Engineer: The target is the globin-sensor domain-containing protein from Thalassobaculum fulvum: MIVETGRIIDENMPQIIAAFYRHVGTFPEAARFLSSFDVAEIKLRQKEHWNRLMFSGFSEDYVHSAVRVGVAHYRINLPLYLYISGYNNFMGNVVDLIVNHYLGALVSAQHLRSMIKAISFDMDIAISVYTVADRLKLKPGGSHDGADGNLPWH

The starting minibinder is: MGFFFFFFFGDFDDDDEDILKVLRFLAELLLKRAKDDDEDDDETKLEKEFAKQAVKYLDRKEFEDSKNQ

Modelled complex:
Amino acid sequence: MIVETGRIIDENMPQIIAAFYRHVGTFPEAARFLSSFDVAEIKLRQKEHWNRLMFSGFSEDYVHSAVRVGVAHYRINLPLYLYISGYNNFMGNVVDLIVNHYLGALVSAQHLRSMIKAISFDMDIAISVYTVADRLKLKPGGSHDGADGNLPWH
Amino acid sequence: MGFFFFFFFGDFDDDDEDILKVLRFLAELLLKRAKDDDEDDDETKLEKEFAKQAVKYLDRKEFEDSKNQ
Repeated sequence: MIVETGRIIDENMPQIIAAFYRHVGTFPEAARFLSSFDVAEIKLRQKEHWNRLMFSGFSEDYVHSAVRVGVAHYRINLPLYLYISGYNNFMGNVVDLIVNHYLGALVSAQHLRSMIKAISFDMDIAISVYTVADRLKLKPGGSHDGADGNLPWH
Repeated sequence: MGFFFFFFFGDFDDDDEDILKVLRFLAELLLKRAKDDDEDDDETKLEKEFAKQAVKYLDRKEFEDSKNQ
């Protein structure tokens, strides 16, 4: 049952991710920022992270990925409320997918609860990474990817 | 409804010292919270498991680095 819900999400993950980047692309400053990156690679890494969350049972690979992603967003000085807004958008798409697949049955409610808890935990880690990065006085702005100029959220 | 902005960067150094520092600090923080919290709720269990895996990753990385020296 949980494995089947993960499979359904995984099968539809490319569409969920594509819709997200299509939406972000309607904002001219965000679209310009994204044009400097390999968006296909970003989508692939996003899919891999969600797969680790859903299928790895909190493997070492998931743990490393969760911190790496959080640090990457911190380094581009993304305000946390926008990061959380992205999680909310993803969660809504997952809810819609599960509800449509199960037609609102009781089994669907169990699957929704499990997925919401997993995604919310990932979000809690992202928030914690920002807090820890501030405590460690890590410098905002990416020395590794060259993306620190002209950020769209100013 | 607000402006939603969420994406992942692709080209990232896996040996980045900052990532290891954050992993270590966060794992210690979560383990301390688990010791101080008597509650056996789902979030506490997940945090404890996350911290356990973080320590395991850090120990393995340290061992691999010592063998490569």

Analyst: All structures and outcomes here come from computation, not from experiment.

Engineer: Is F50L predicted to be deleterious to binding?

Analyst: Yes, deleterious. In the binder's second helix, leucine still meets target Y62, V63, F121 and I125, but probably fills this hydrophobic patch less well than the ring. The start remains the current lead.

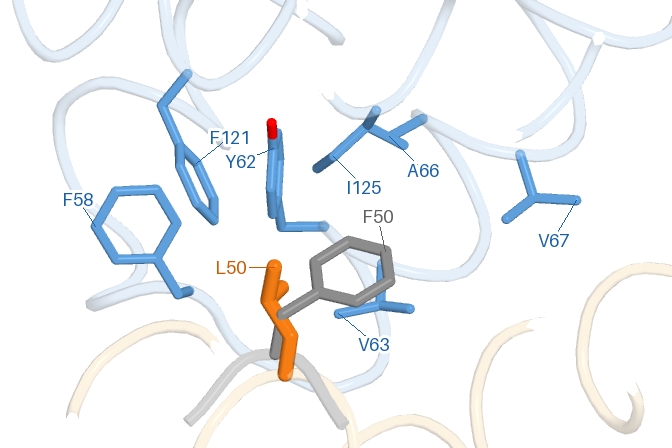
F50L near target Y62 and F121, with the old side chain gray, the new one orange and target residues blue. Only one of the repeated predictions is pictured each time, with dashes for its possible hydrogen bonds; a bond that most other predictions lack is treated as absent in the text.

Engineer: Tell me plainly whether V22I+F50L helps or harms.

Analyst: It harms predicted binding badly, leaving no reliable pose. Binder V22, in the first helix, normally sits among target V67, V71, V129 and V132. Since F50L alone costs less, isoleucine may crowd those valines.

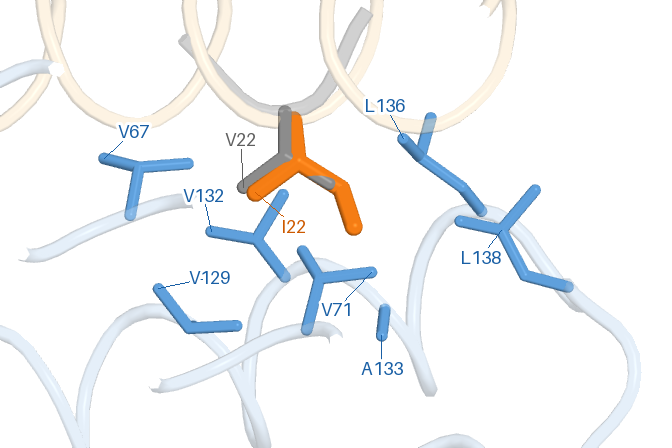
V22I near target V67, V71, V129 and V132.

Engineer: Is binding impaired by V22A+F50H?

Analyst: Yes, severely in the prediction, and the binder has no dependable placement. Shrinking one hydrophobic side chain and making another polar plausibly loosens both helices, though their effects can't be separated.

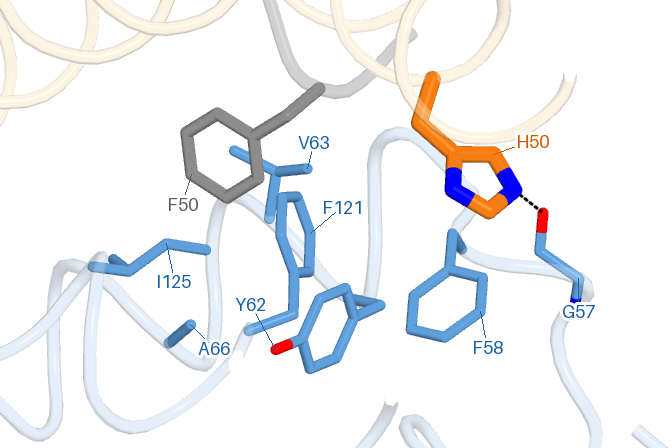
F50H near target Y62, F121 and I125.

Engineer: Would ordering Y57F give me a better binder?

Analyst: Yes, a better predicted binder, and it becomes the current lead. This second-helix ring lies against target E60 and H64 with or without its hydroxyl. Binder F3 gains a backbone hydrogen bond to target H23, but other contacts go, so the cause is unclear.

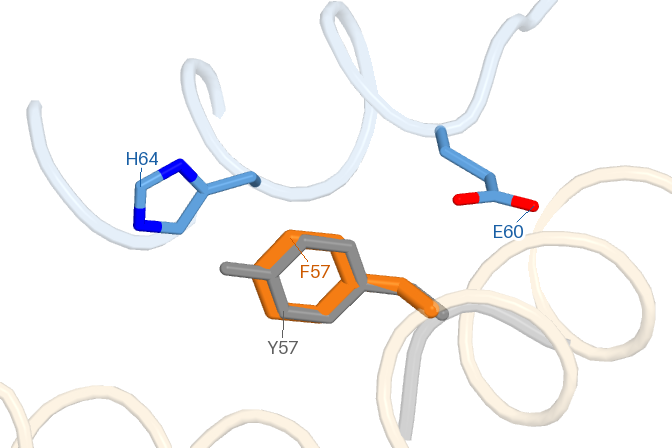
Y57F near target E60 and H64.

Engineer: How would you characterise the impact of F5H+D15W on the bound state?

Analyst: The modelled bound state is greatly destabilised, with no trustworthy pose. In the current lead, loop residue F5 touches target F20, H23, S85, G86 and N89, while first-helix D15 forms a salt bridge with target R75. Disturbing either could be responsible.

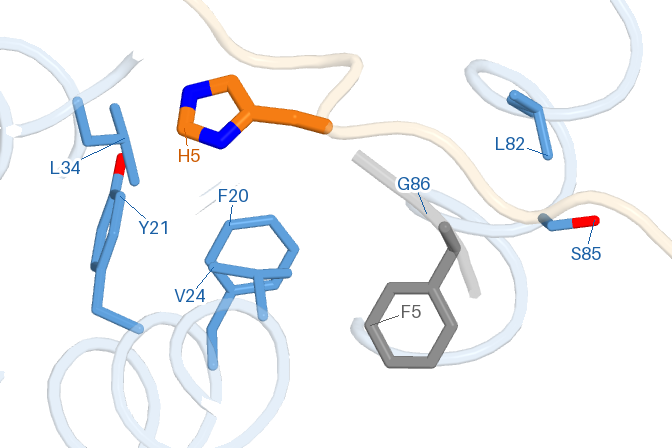
F5H overlaid on the earlier pose, near target F20, S85 and G86.

Engineer: Is M1S+D18A deleterious?

Analyst: No, it is predicted to be advantageous, and both changes join the current lead. The binder's first residue lets go of target T26. First-helix A18 still touches target L138 but loses the salt bridge to target R75, which binder D14 now makes. That may compensate, but neither change can take sole credit.

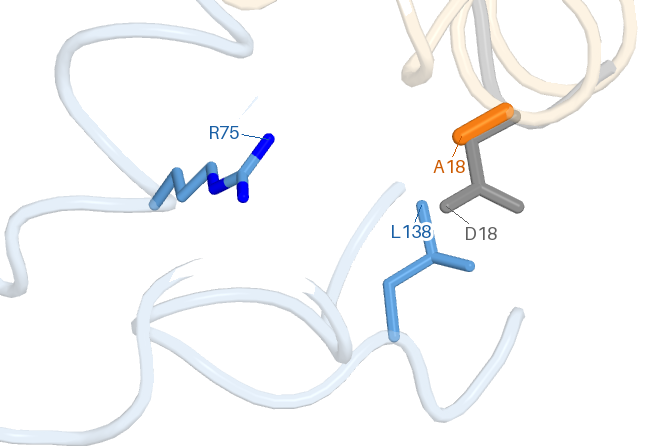
D18A near target R75 and L138.

Engineer: Does F9I help or harm?

Analyst: It harms predicted binding greatly. In the binder's loop, F9 rests against target R45, Q46, H49, W50 and V69, whereas isoleucine holds no consistent contact. A short, branched side chain apparently can't replace the flat ring.

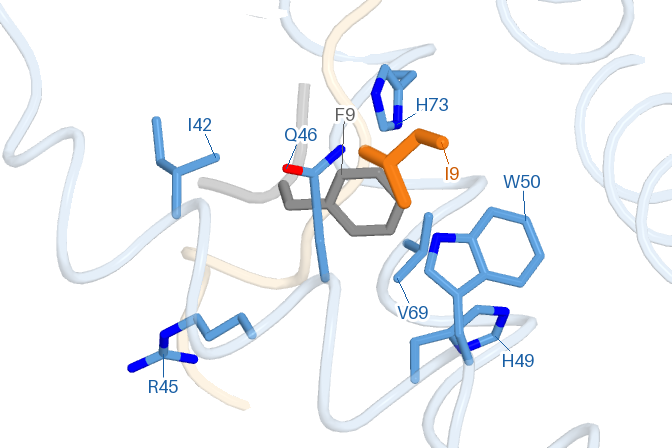
F9I near target H49, W50 and V69.

Engineer: Is binding impaired by F9Y?

Analyst: Yes, predicted binding is heavily impaired. Tyrosine keeps target R45 and V69 but leaves Q46, H49 and W50 for S65 and R68, and neighbouring loop contacts rearrange. Together with the last round, this suggests the site suits a ring without a hydroxyl.

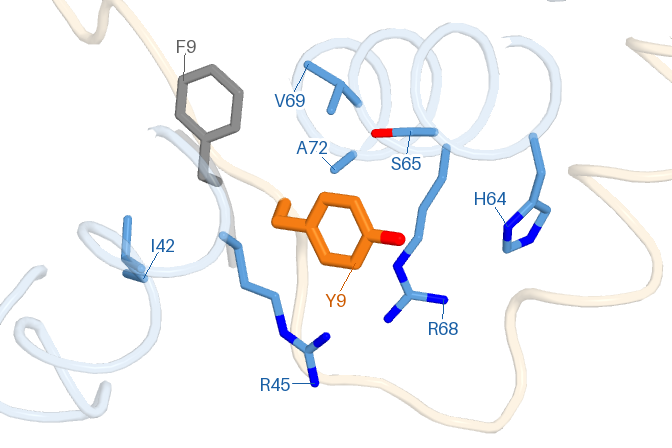
F9Y near target R45, S65 and R68.

Engineer: Would F4L give me a better binder than I have now?

Analyst: No, expect an equivalent one, so the current lead stays. Loop residue F4 contacts target F27, A30, L82 and W153, while leucine only grazes L82 and S85. Binder F3 picks up target F27 and P152, perhaps offsetting the loss.

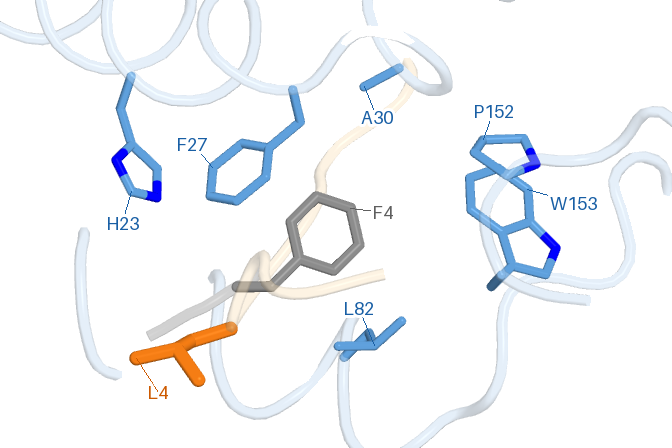
F4L near target F27, L82 and W153.

Engineer: What does F7L+L26F do to the bound state?

Analyst: It is strongly destabilised in the model. Loop residue F7 nestles among target F20, W50, Y83, G86 and Y87, but leucine moves to F33 and H73. First-helix position 26 trades target I125 for V67, S128, V129 and V132. The lost aromatic packing or the added helix bulk could be to blame.

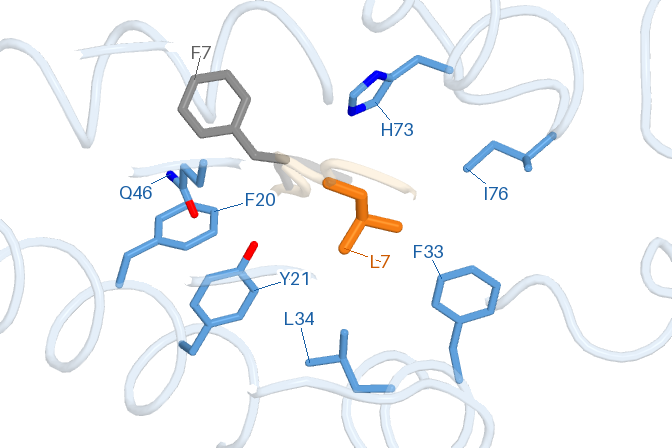
F7L near target F20, F33 and H73.

Engineer: Is F6G+F8G deleterious to binding?

Analyst: Yes, it is predicted to be highly deleterious, and no credible pose emerges. Binder F6 ordinarily covers target V24, F33, L34, I76, L78 and W153, and binder F8 covers target F33, F37, A72, H73 and I76. Two glycines remove both rings and probably make the loop floppier.

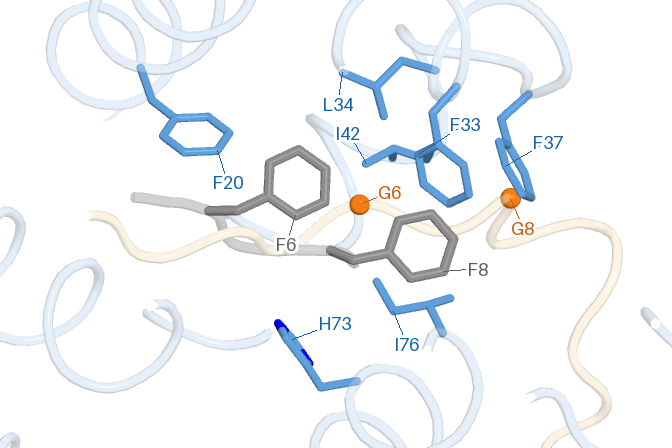
F6G+F8G overlaid on the earlier pose, near target F33, F37 and I76.

Engineer: Tell me plainly whether F4L+L46M helps or harms.

Analyst: It helps predicted binding, and both changes enter the current lead. Binder L4 again only brushes the target. In the second helix, M46 keeps target F58 and F121 and adds K117. Since F4L alone is neutral, methionine's longer reach is the likely benefit, though it may depend on the pairing.

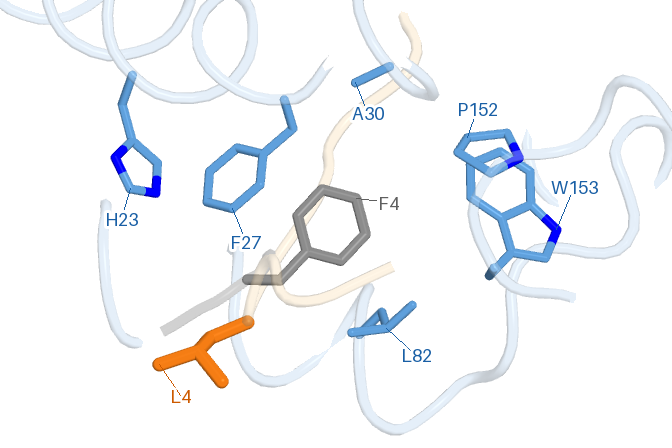
F4L near target F27, P152 and W153.

Engineer: Is binding impaired by F6G alone?

Analyst: Yes, the prediction is weaker binding. Glycine gives up the ring's packing against target V24, F33, L34 and W153, and only skims F20 and L78. A backbone hydrogen bond with target L82 also goes, suggesting the ring helps hold the loop in position.

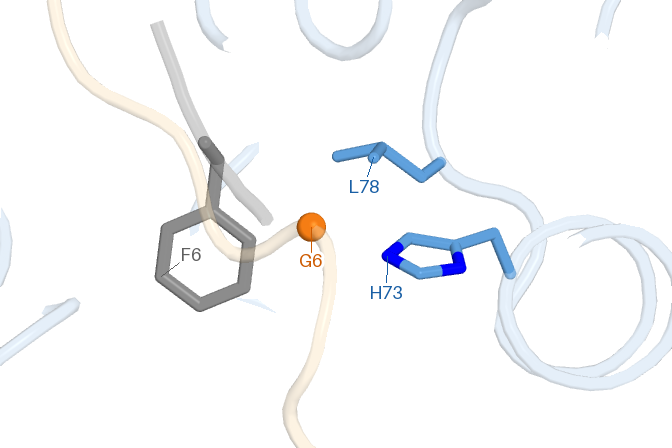
F6G near target H73 and L78, with the old binder overlaid on the new pose.

Engineer: Would ordering F8G+F25E get me a better binder?

Analyst: No, a worse one is expected. Binder position 8 loses its ring packing and its backbone hydrogen bond to target H73, and the binder shifts. First-helix E25 keeps target V132 and L136 and adds a salt bridge with R135. The missing ring plausibly outweighs that, but neither change is isolated.

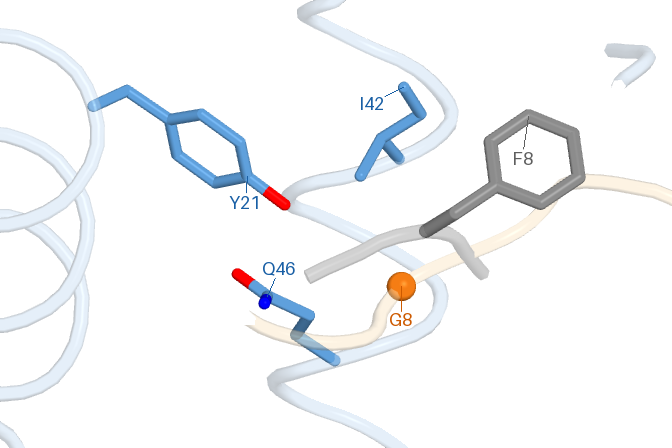
F8G near target Y21, I42 and Q46, with the old binder overlaid on the new pose.

Engineer: How would you characterise the bound state with F6G+I19V?

Analyst: It is computed to be destabilised. First-helix V19 retains isoleucine's contacts with target V67, R68 and V71, while binder G6 makes only glancing ones. F6G also loses on its own, so it probably explains this round.

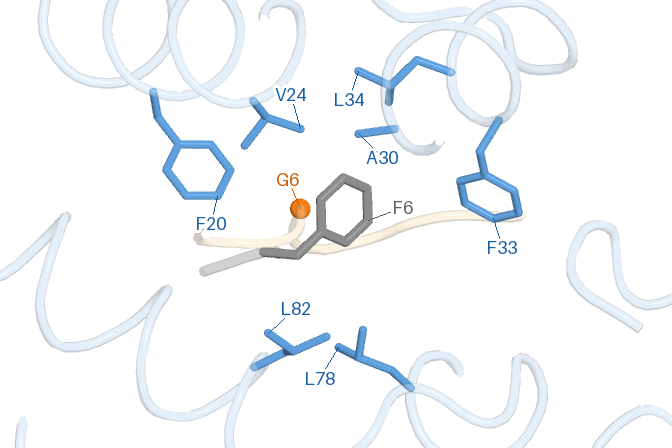
F6G near target V24, F33 and L78.

Engineer: Is F7K deleterious?

Analyst: Yes, severely so in the prediction. Lysine abandons the pocket lined by target F20, W50, Y83 and Y87, touching only F37, and the binder repositions. Burying a charge among those rings is probably too costly.

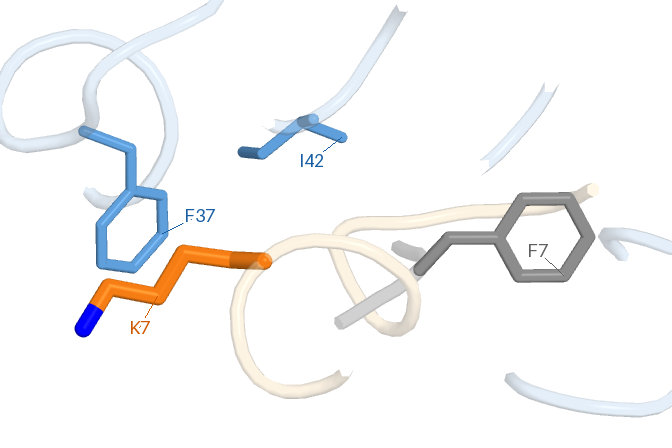
F7K near target F37 and I42, with the old binder overlaid on the new pose.

Engineer: Does L23M help or harm predicted binding?

Analyst: Neither, really, so the current lead stands. In the first helix, methionine keeps leucine's contacts with target V63 and V67 and adds H64. Either hydrophobic side chain seems adequate here.

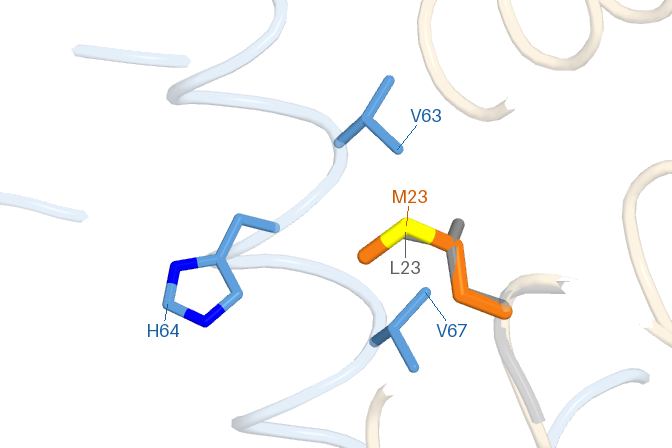
L23M near target V63, H64 and V67.

Engineer: Which design comes out best overall?

Analyst: The one carrying M1S+F4L+D18A+L46M+Y57F, which is predicted to bind far better than the start, with a confidently modelled interface: SGFLFFFFFGDFDDDDEAILKVLRFLAELLLKRAKDDDEDDDETKMEKEFAKQAVKFLDRKEFEDSKNQ

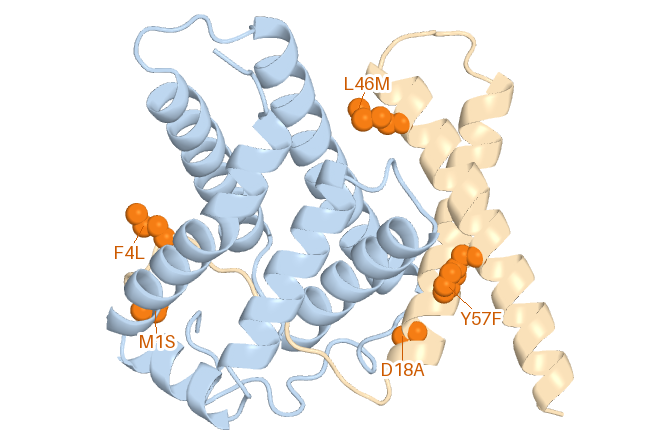
The final complex, with the target pale blue, the binder pale orange and side chains that differ from the start as orange spheres.

Engineer: What does this target want from a binder?

Analyst: The predictions favor phenylalanines across binder loop positions 5 to 9, reaching a largely hydrophobic region around target F20, F33 and W50. Single changes support F6, F7 and F9, while the evidence for F5 and F8 comes from pairs. Position 4 tolerates leucine.

On the binder's helices, they favor valine at 22 against the target's valines, phenylalanine at 50 and probably methionine at 46 beside target F121, and phenylalanine over tyrosine at 57. Position 23 accepts leucine or methionine. Binder D11, D14, D15 and D42 pair with target R45, R75 and K117, though the acid at binder position 18 appears dispensable.

They argue against glycine or lysine in place of the loop's anchoring rings, isoleucine or tyrosine at 9, and leucine at 50, especially with added bulk at 22.